# Mutating a nanobody against a Chloroflexota tetratricopeptide repeat protein

Target sequence: MYDSNLTHEEREKFIRLCQAAQASVRAGNLTEARLYYRVAVQLHPYSSSVWLALAKIASTVADQQVALENVLSINPRHPEARQLLADLMTSGGSSPA

Starting nanobody (VHH) sequence: QVQLVESGGGLVQPGGSLRLSCAASRSISILRIMGWYRQAPGKERESVASHDGFLSTKYADSVKGRFTISRDNAKNTVYLQMNSLKPEDTAVYYCTTENPVRRERSWGQGTQVTVSS

In silico complex, binder last:
Amino acid sequence: MYDSNLTHEEREKFIRLCQAAQASVRAGNLTEARLYYRVAVQLHPYSSSVWLALAKIASTVADQQVALENVLSINPRHPEARQLLADLMTSGGSSPA
Amino acid sequence: QVQLVESGGGLVQPGGSLRLSCAASRSISILRIMGWYRQAPGKERESVASHDGFLSTKYADSVKGRFTISRDNAKNTVYLQMNSLKPEDTAVYYCTTENPVRRERSWGQGTQVTVSS
Repeated sequence: MYDSNLTHEEREKFIRLCQAAQASVRAGNLTEARLYYRVAVQLHPYSSSVWLALAKIASTVADQQVALENVLSINPRHPEARQLLADLMTSGGSSPA
Repeated sequence: QVQLVESGGGLVQPGGSLRLSCAASRSISILRIMGWYRQAPGKERESVASHDGFLSTKYADSVKGRFTISRDNAKNTVYLQMNSLKPEDTAVYYCTTENPVRRERSWGQGTQVTVSS
């Protein structure tokens, strides 16, 4: 259990980072959005919603796969992450070569 | 499955410097943590430095100010610059990669660093 001790200030920073990331996505600034979400998961690594957001804007298949696997490690029954990972695997995604 | 290969170890005098390299056999996601551990004879393996692929680096207190981890994602390589080396830095140094949620680690084979006059 890695995230049970967030301070009020850390939680407020986490919320602001997620809001900034969402605004960056809406503006089409995906590089900036990824930066904000990366800082957010540094503060709160057990947020399945932030890992899912990272998966949806990932710039590489490797990053998308890691992010989806992290969602499922936190919430094994997450329906959207399960579907996205299945789609990634069937479209010729992540097999080691 | 990724394989990690360390290089750059050797014998050096106290006060000297070494740069360790760790090459990965395939691309490592920027969402993974890369790190260096070390193990001296008769001691437990201990964390030396870690890099989360973006913003955060962390160091053991015993190496702060002397060691620097850096990461080149384009080359699938992580480095450990070791300056002002002391005899107590003598150890086998291991490169690692770690999933930040599961905390499962993969390890390299290690490279020997010996600091001796």

The target was a tetratricopeptide repeat protein from Chloroflexota. Its mostly helical site combined hydrophobic residues (L35, Y46, W51, V66, I74) with charged and polar ones (R38, D63, N70). The binder's CDR1 loop lay against target D63 and V66, CDR2 against L35 and R38, and CDR3 against W51 and N70. Numbering runs sequentially along each chain, without an antibody scheme.

All structures and outcomes here are computed predictions, untested by experiment. Each mutant was made from the best design so far, the incumbent, and compared with it.

## 1. S29->E, L31->I, D52->P, R103->L

Binder S29 hydrogen-bonded to target D63, and binder L31 nestled against target R38, W51, D63 and V66. Binder D52 and R103 made only glancing contact. The mutations were predicted to make binding far worse. No reliable pose emerged, leaving the cause open.

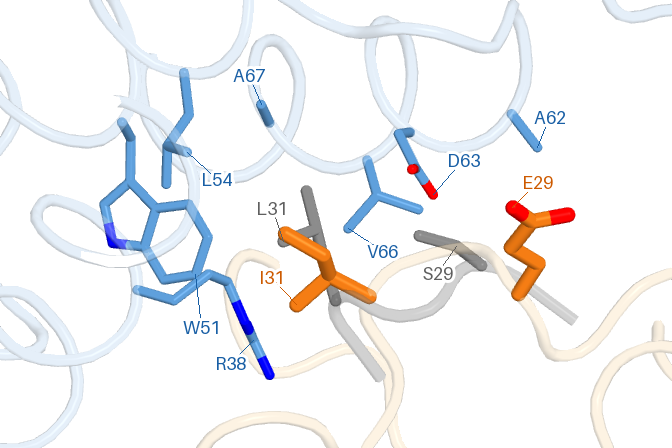
L31->I and S29->E overlaid on the incumbent's pose near target R38, W51 and D63, with old side chains gray, new ones orange and target residues blue. Throughout, dashed lines are the polar contacts of just the one model drawn; only those that persist from model to model count as bonds in the text.

## 2. S29->Q, R102->S

Besides its hydrogen bond, binder S29 lay against target A62 and V66, while binder R102 touched target S73. With both replaced, the nanobody became a much weaker predicted binder, without a clear placement. Glutamine may have crowded the serine's niche, although either mutation could be responsible.

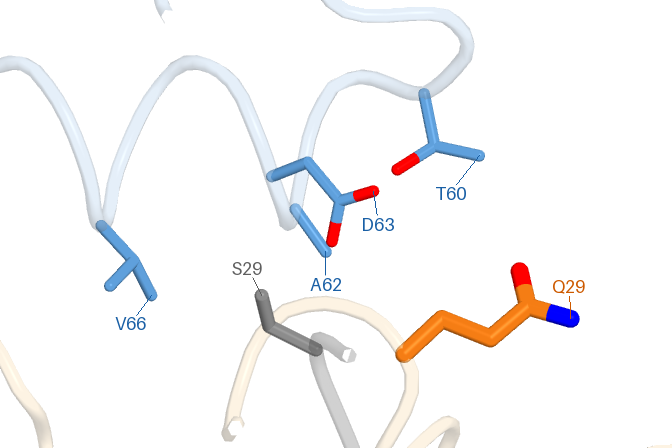
S29->Q on the incumbent's pose, beside target A62, D63 and V66.

## 3. L31->M, N99->L

Binder L31 contacted the patch around target W51, and binder N99 hydrogen-bonded to target N70. When the mutations were modeled, the complex was destabilized and its geometry became uncertain. Leucine's side chain cannot hydrogen-bond, which may have contributed.

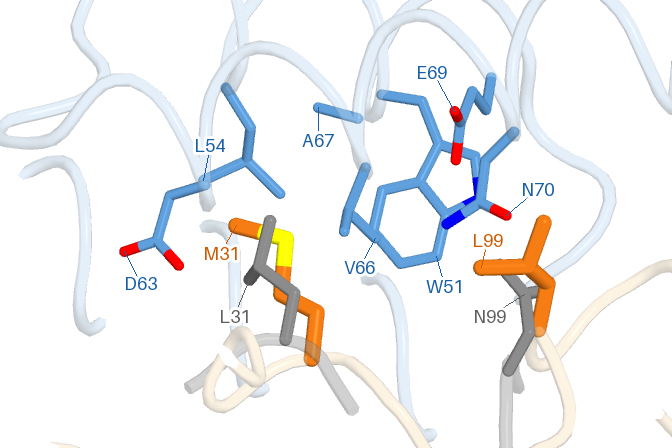
L31->M and N99->L with target W51, D63, E69 and N70.

## 4. S29->R, V101->S

Binder S29 sat at target D63, and binder V101, in CDR3, among target Y46, W51, N70 and I74. Predicted affinity was severely compromised, and new contacts could not be assigned. Plausibly, arginine was too bulky, or serine too small and polar to replace valine among aromatic rings.

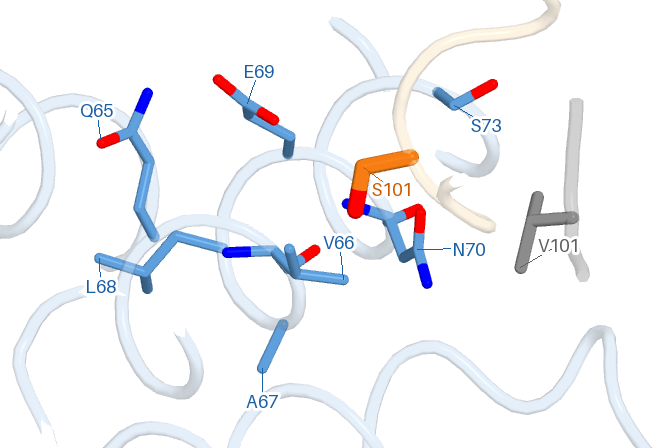
V101->S on the incumbent's pose, near target E69, N70 and S73.

## 5. R26->S, F54->Y, N99->L, V101->Y

Binder R26 touched target P96, binder F54 rested on target L35 and R38, and binder N99 and V101 both met target N70. This set was predicted to bind far worse, with no dependable pose. Tyrosine might have overfilled the valine's space, but its effect was not isolated.

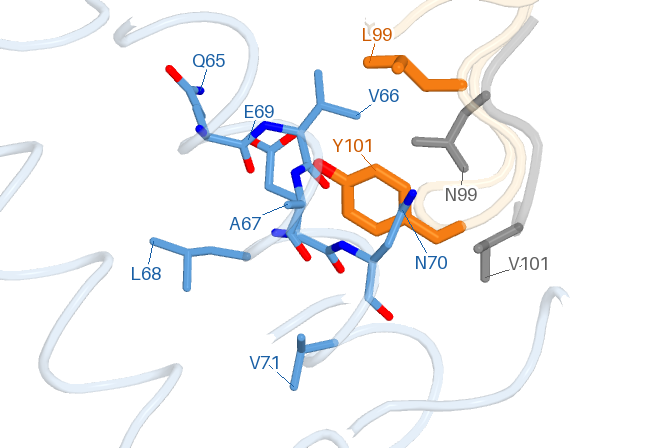
V101->Y and N99->L on the incumbent's pose, near target V66, E69 and N70.

## 6. R32->P, G53->N, F54->M, P100->S

Binder R32 and G53 grazed target V66 and R38, respectively. Binder F54 covered target L35 and R38, and binder P100 leaned on target W51. Once mutated, the nanobody became a weaker predicted binder of uncertain orientation. Exchanging prolines and glycines alters backbone freedom, so the loops may have changed shape.

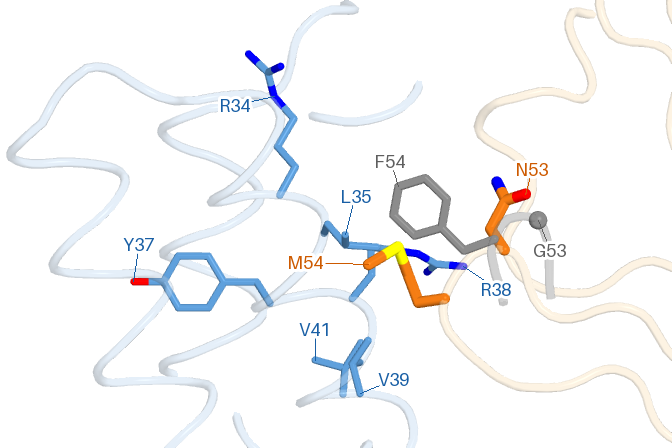
F54->M and G53->N on the incumbent's pose, beside target L35, R38 and V39.

## 7. L55->K, R102->L

Binder L55, in CDR2, brushed target Q42, and binder R102 contacted target S73. The modeled complex was greatly destabilized. It offered no trustworthy pose, and those modest original contacts did not explain so large a loss.

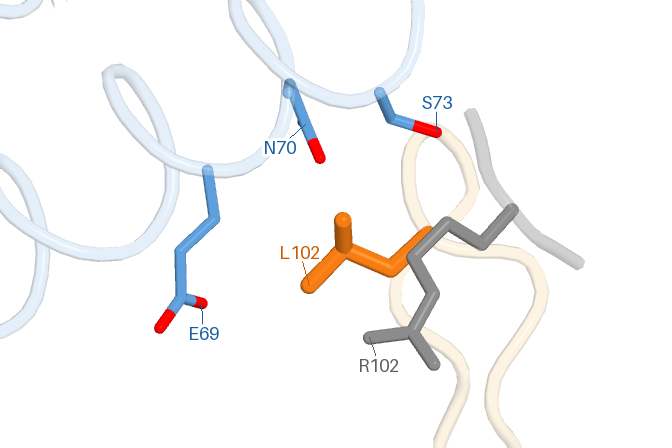
R102->L on the incumbent's pose, with target E69, N70 and S73.

## 8. F54->W, R103->F

Binder F54 lay on target L35 and R38, while binder R103 scarcely reached target Y46. Computed affinity fell sharply, leaving the interface undefined. Tryptophan's larger ring may have fitted poorly, though replacing the charged arginine could also have mattered.

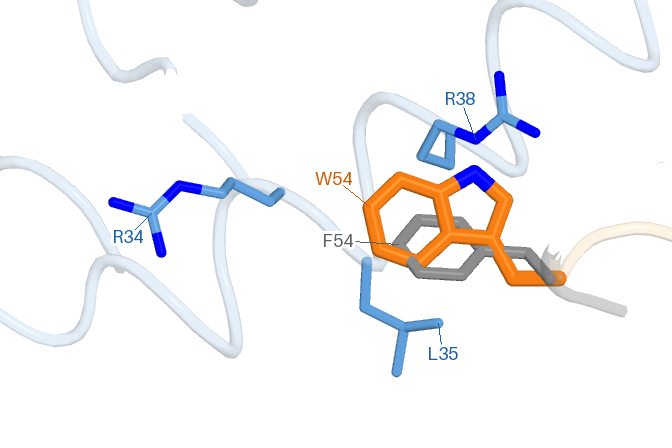
F54->W on the incumbent's pose, next to target R34, L35 and R38.

## 9. R26->V

Binder R26, in CDR1, touched P96 near the target's C-terminus. The mutant was predicted to bind about as well as the incumbent and was not kept. Valine made no lasting target contact, suggesting that the arginine's contact was dispensable.

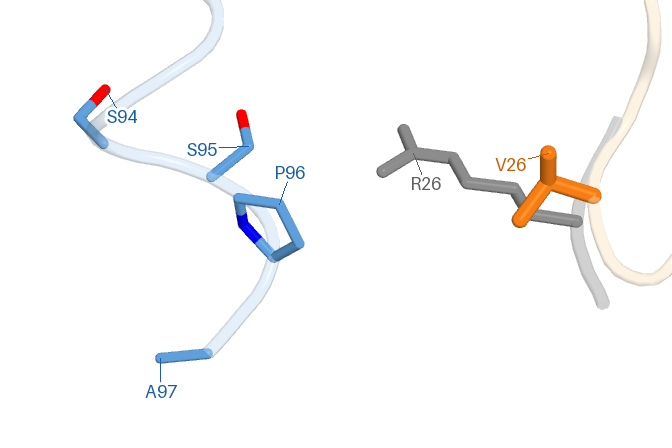
R26->V with target S94, S95, P96 and A97.

## 10. S29->A, I33->T, D52->N, R103->G

Binder S29 hydrogen-bonded to target D63, whereas binder D52 and R103 only skimmed the target and I33 had no persistent contact. These mutations produced a weaker predicted binder with no settled pose. Changes in loop support or flexibility were possible causes, but could not be separated.

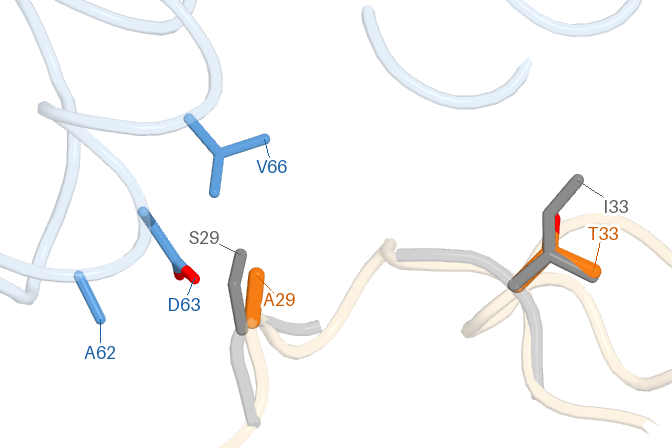
S29->A and I33->T on the incumbent's pose, near target A62, D63 and V66.

## 11. S29->G, I30->V, D52->P, P100->T

Binder S29 and the backbone of I30 hydrogen-bonded to target D63. Binder D52 grazed target R38 and Q42, and binder P100 met target W51. In the model, the complex was strongly destabilized and lacked a clear arrangement. Altered loop backbones were a plausible cause, since glycine adds flexibility and proline restricts it.

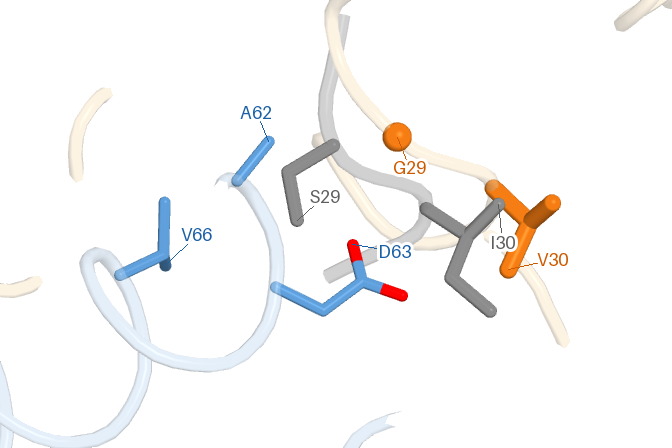
S29->G and I30->V on the incumbent's pose, beside target A62, D63 and V66.

## 12. R32->E

Binder R32 made marginal contact with target V66. Predicted affinity was essentially unaltered, so the incumbent stayed. Glutamate rested more fully on V66, while binder R102 lost contact with target S73. The tolerated charge reversal suggested that a positive charge was unnecessary here.

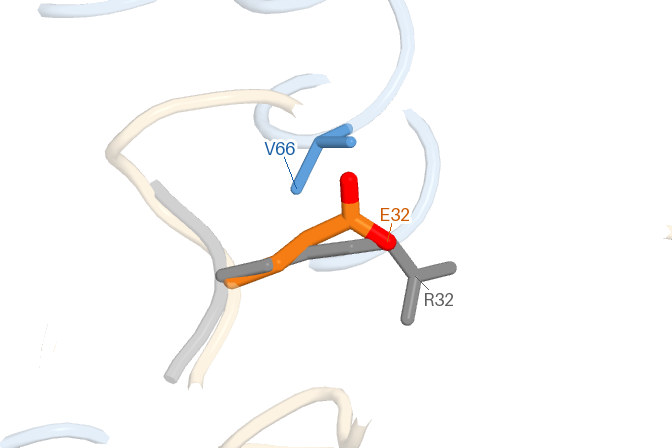
R32->E beside target V66.

## 13. S29->G, P100->V

Binder S29 engaged target A62, D63 and V66, and binder P100 touched target W51. The pair made no appreciable difference to predicted binding and was not carried forward.

Glycine only brushed target T60, A62 and D63, but the backbone of binder L31 gained a hydrogen bond to D63, perhaps compensating for the serine's. Valine preserved the W51 contact. Thus neither the serine hydroxyl nor the proline ring seemed indispensable.

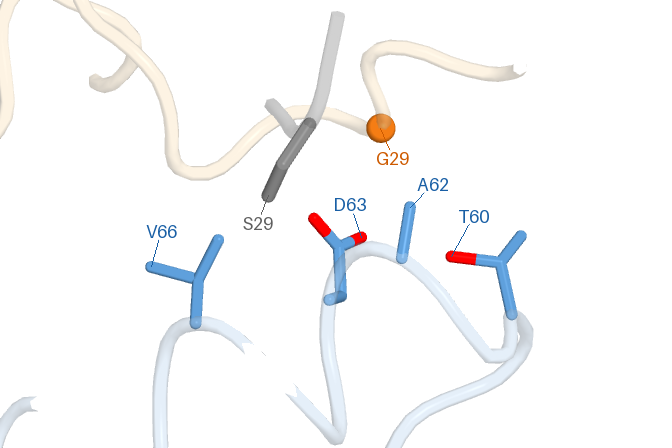
S29->G with target T60, A62, D63 and V66.

## 14. L31->W, R32->E, F54->L, N99->R

Binder L31 sat among target R38, W51, D63 and V66, the last also grazed by binder R32. Binder F54 touched target L35 and R38, and binder N99 hydrogen-bonded to target N70. With these mutations, the nanobody became a tighter predicted binder and replaced the starting design as incumbent.

Binder W31 kept the leucine's partners and also reached target L54. Binder R99 traded the hydrogen bond for a salt bridge with target E69. Binder L54 retained only target R38, and binder E32 remained marginal. Elsewhere, binder I30 and L55 settled against target D63 and R38, respectively. Fuller hydrophobic packing and the new charge pair were likely contributors, though neither was tested alone.

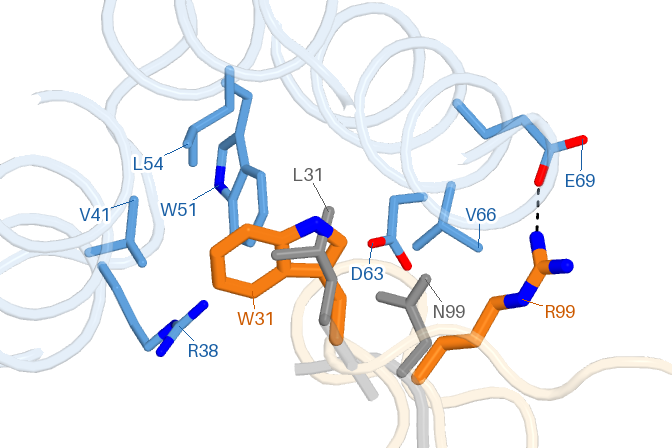
L31->W and N99->R with target R38, W51, L54 and E69.

## 15. I30->Y

Binder I30 lay against target D63 and hydrogen-bonded to it through the backbone. When tyrosine was modeled, the complex was severely destabilized, with no reliable pose. Tyrosine has the same backbone groups, so its bulk probably disturbed how CDR1 sat.

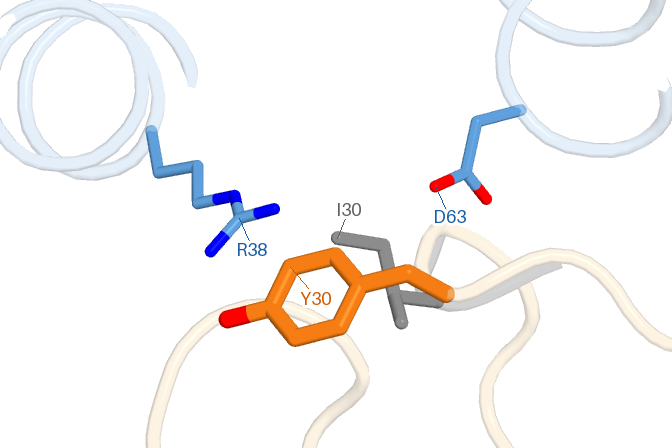
I30->Y near target R38 and D63.

## 16. V101->H

Binder V101 contacted target Y46, W51, N70 and I74. Predicted affinity was compromised, and the new contacts were uncertain. This largely hydrophobic patch seemed to prefer a compact nonpolar residue, consistent with the earlier mutants carrying serine or tyrosine here.

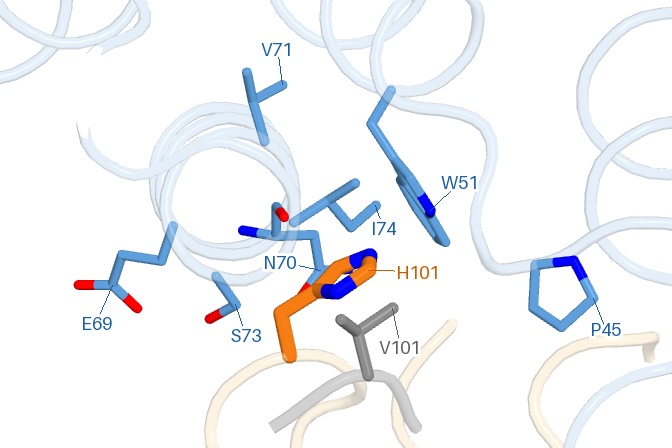
V101->H on the incumbent's pose, among target W51, N70 and I74.

## 17. W31->F, L54->F

Binder W31 touched target R38, W51, L54, D63 and V66, while the binder's own L54 rested on target R38. The mutations, the second restoring the original residue, were predicted to make binding far better. This mutant became the incumbent.

Both phenylalanines kept their predecessors' partners, and binder L55 lost its packing against target R38, so contacts alone did not explain the gain. The smaller ring may have fitted position 31 better, and a ring at 54 may have suited the flat, charged end of R38. Their contributions were not separated.

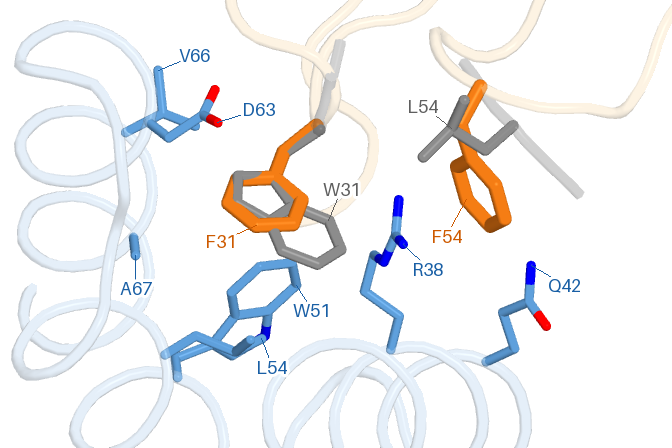
W31->F and L54->F with target R38, W51, L54 and V66.

## 18. S27->M

Binder S27, in CDR1, only just reached target A62. Predicted affinity improved, and the mutation was kept. Methionine lay against target T60 and A62, while binder F54 gained contact with target V39. The longer, flexible side chain probably extended the interface over surface that serine could not cover.

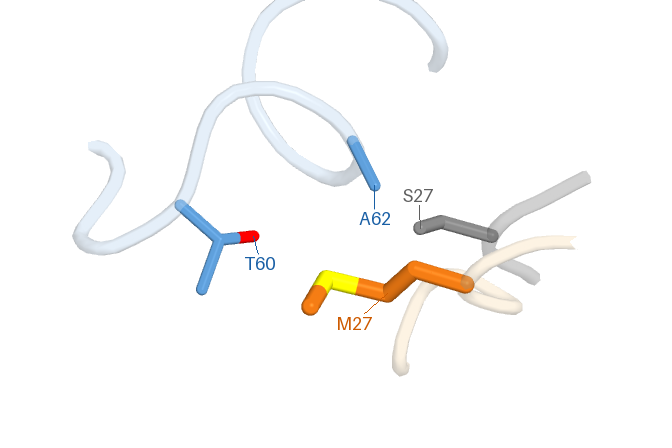
S27->M beside target T60 and A62.

## What the target wants from a binder

Mutant 18 was the best overall: QVQLVESGGGLVQPGGSLRLSCAASRMISIFEIMGWYRQAPGKERESVASHDGFLSTKYADSVKGRFTISRDNAKNTVYLQMNSLKPEDTAVYYCTTERPVRRERSWGQGTQVTVSS

It carried S27->M, L31->F, R32->E and N99->R, and was predicted to bind far better than the starting design, with a confidently modeled interface.

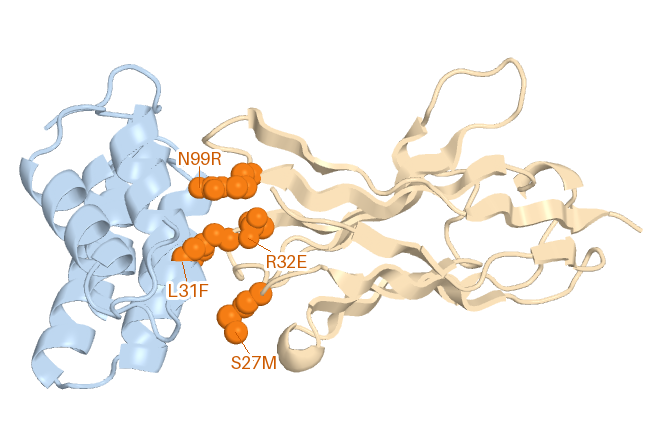
The final complex, with the target pale blue, the binder pale orange and side chains differing from the start as orange spheres.

In CDR1, the predictions favored methionine at 27 against target T60 and A62, and a small residue at 29. They also favored isoleucine at 30, whose backbone hydrogen-bonded to target R38 and D63, and phenylalanine at 31 against target W51, L54 and V66. In CDR2, the favored design laid F54 across target L35, R38, V39 and Q42, with binder D52 hydrogen-bonding to Q42. In CDR3, it paired R99 and R102 with target E69 through salt bridges and kept compact V101 against target Y46, W51 and I74.

The clearest things to avoid in the binder were tyrosine at 30 and histidine at 101, each modeled alone. Long side chains at 29, proline at 52, leucine at 99 and loss of arginine at 102 also accompanied poorer predicted binding, but only alongside other mutations, so those cautions remain tentative.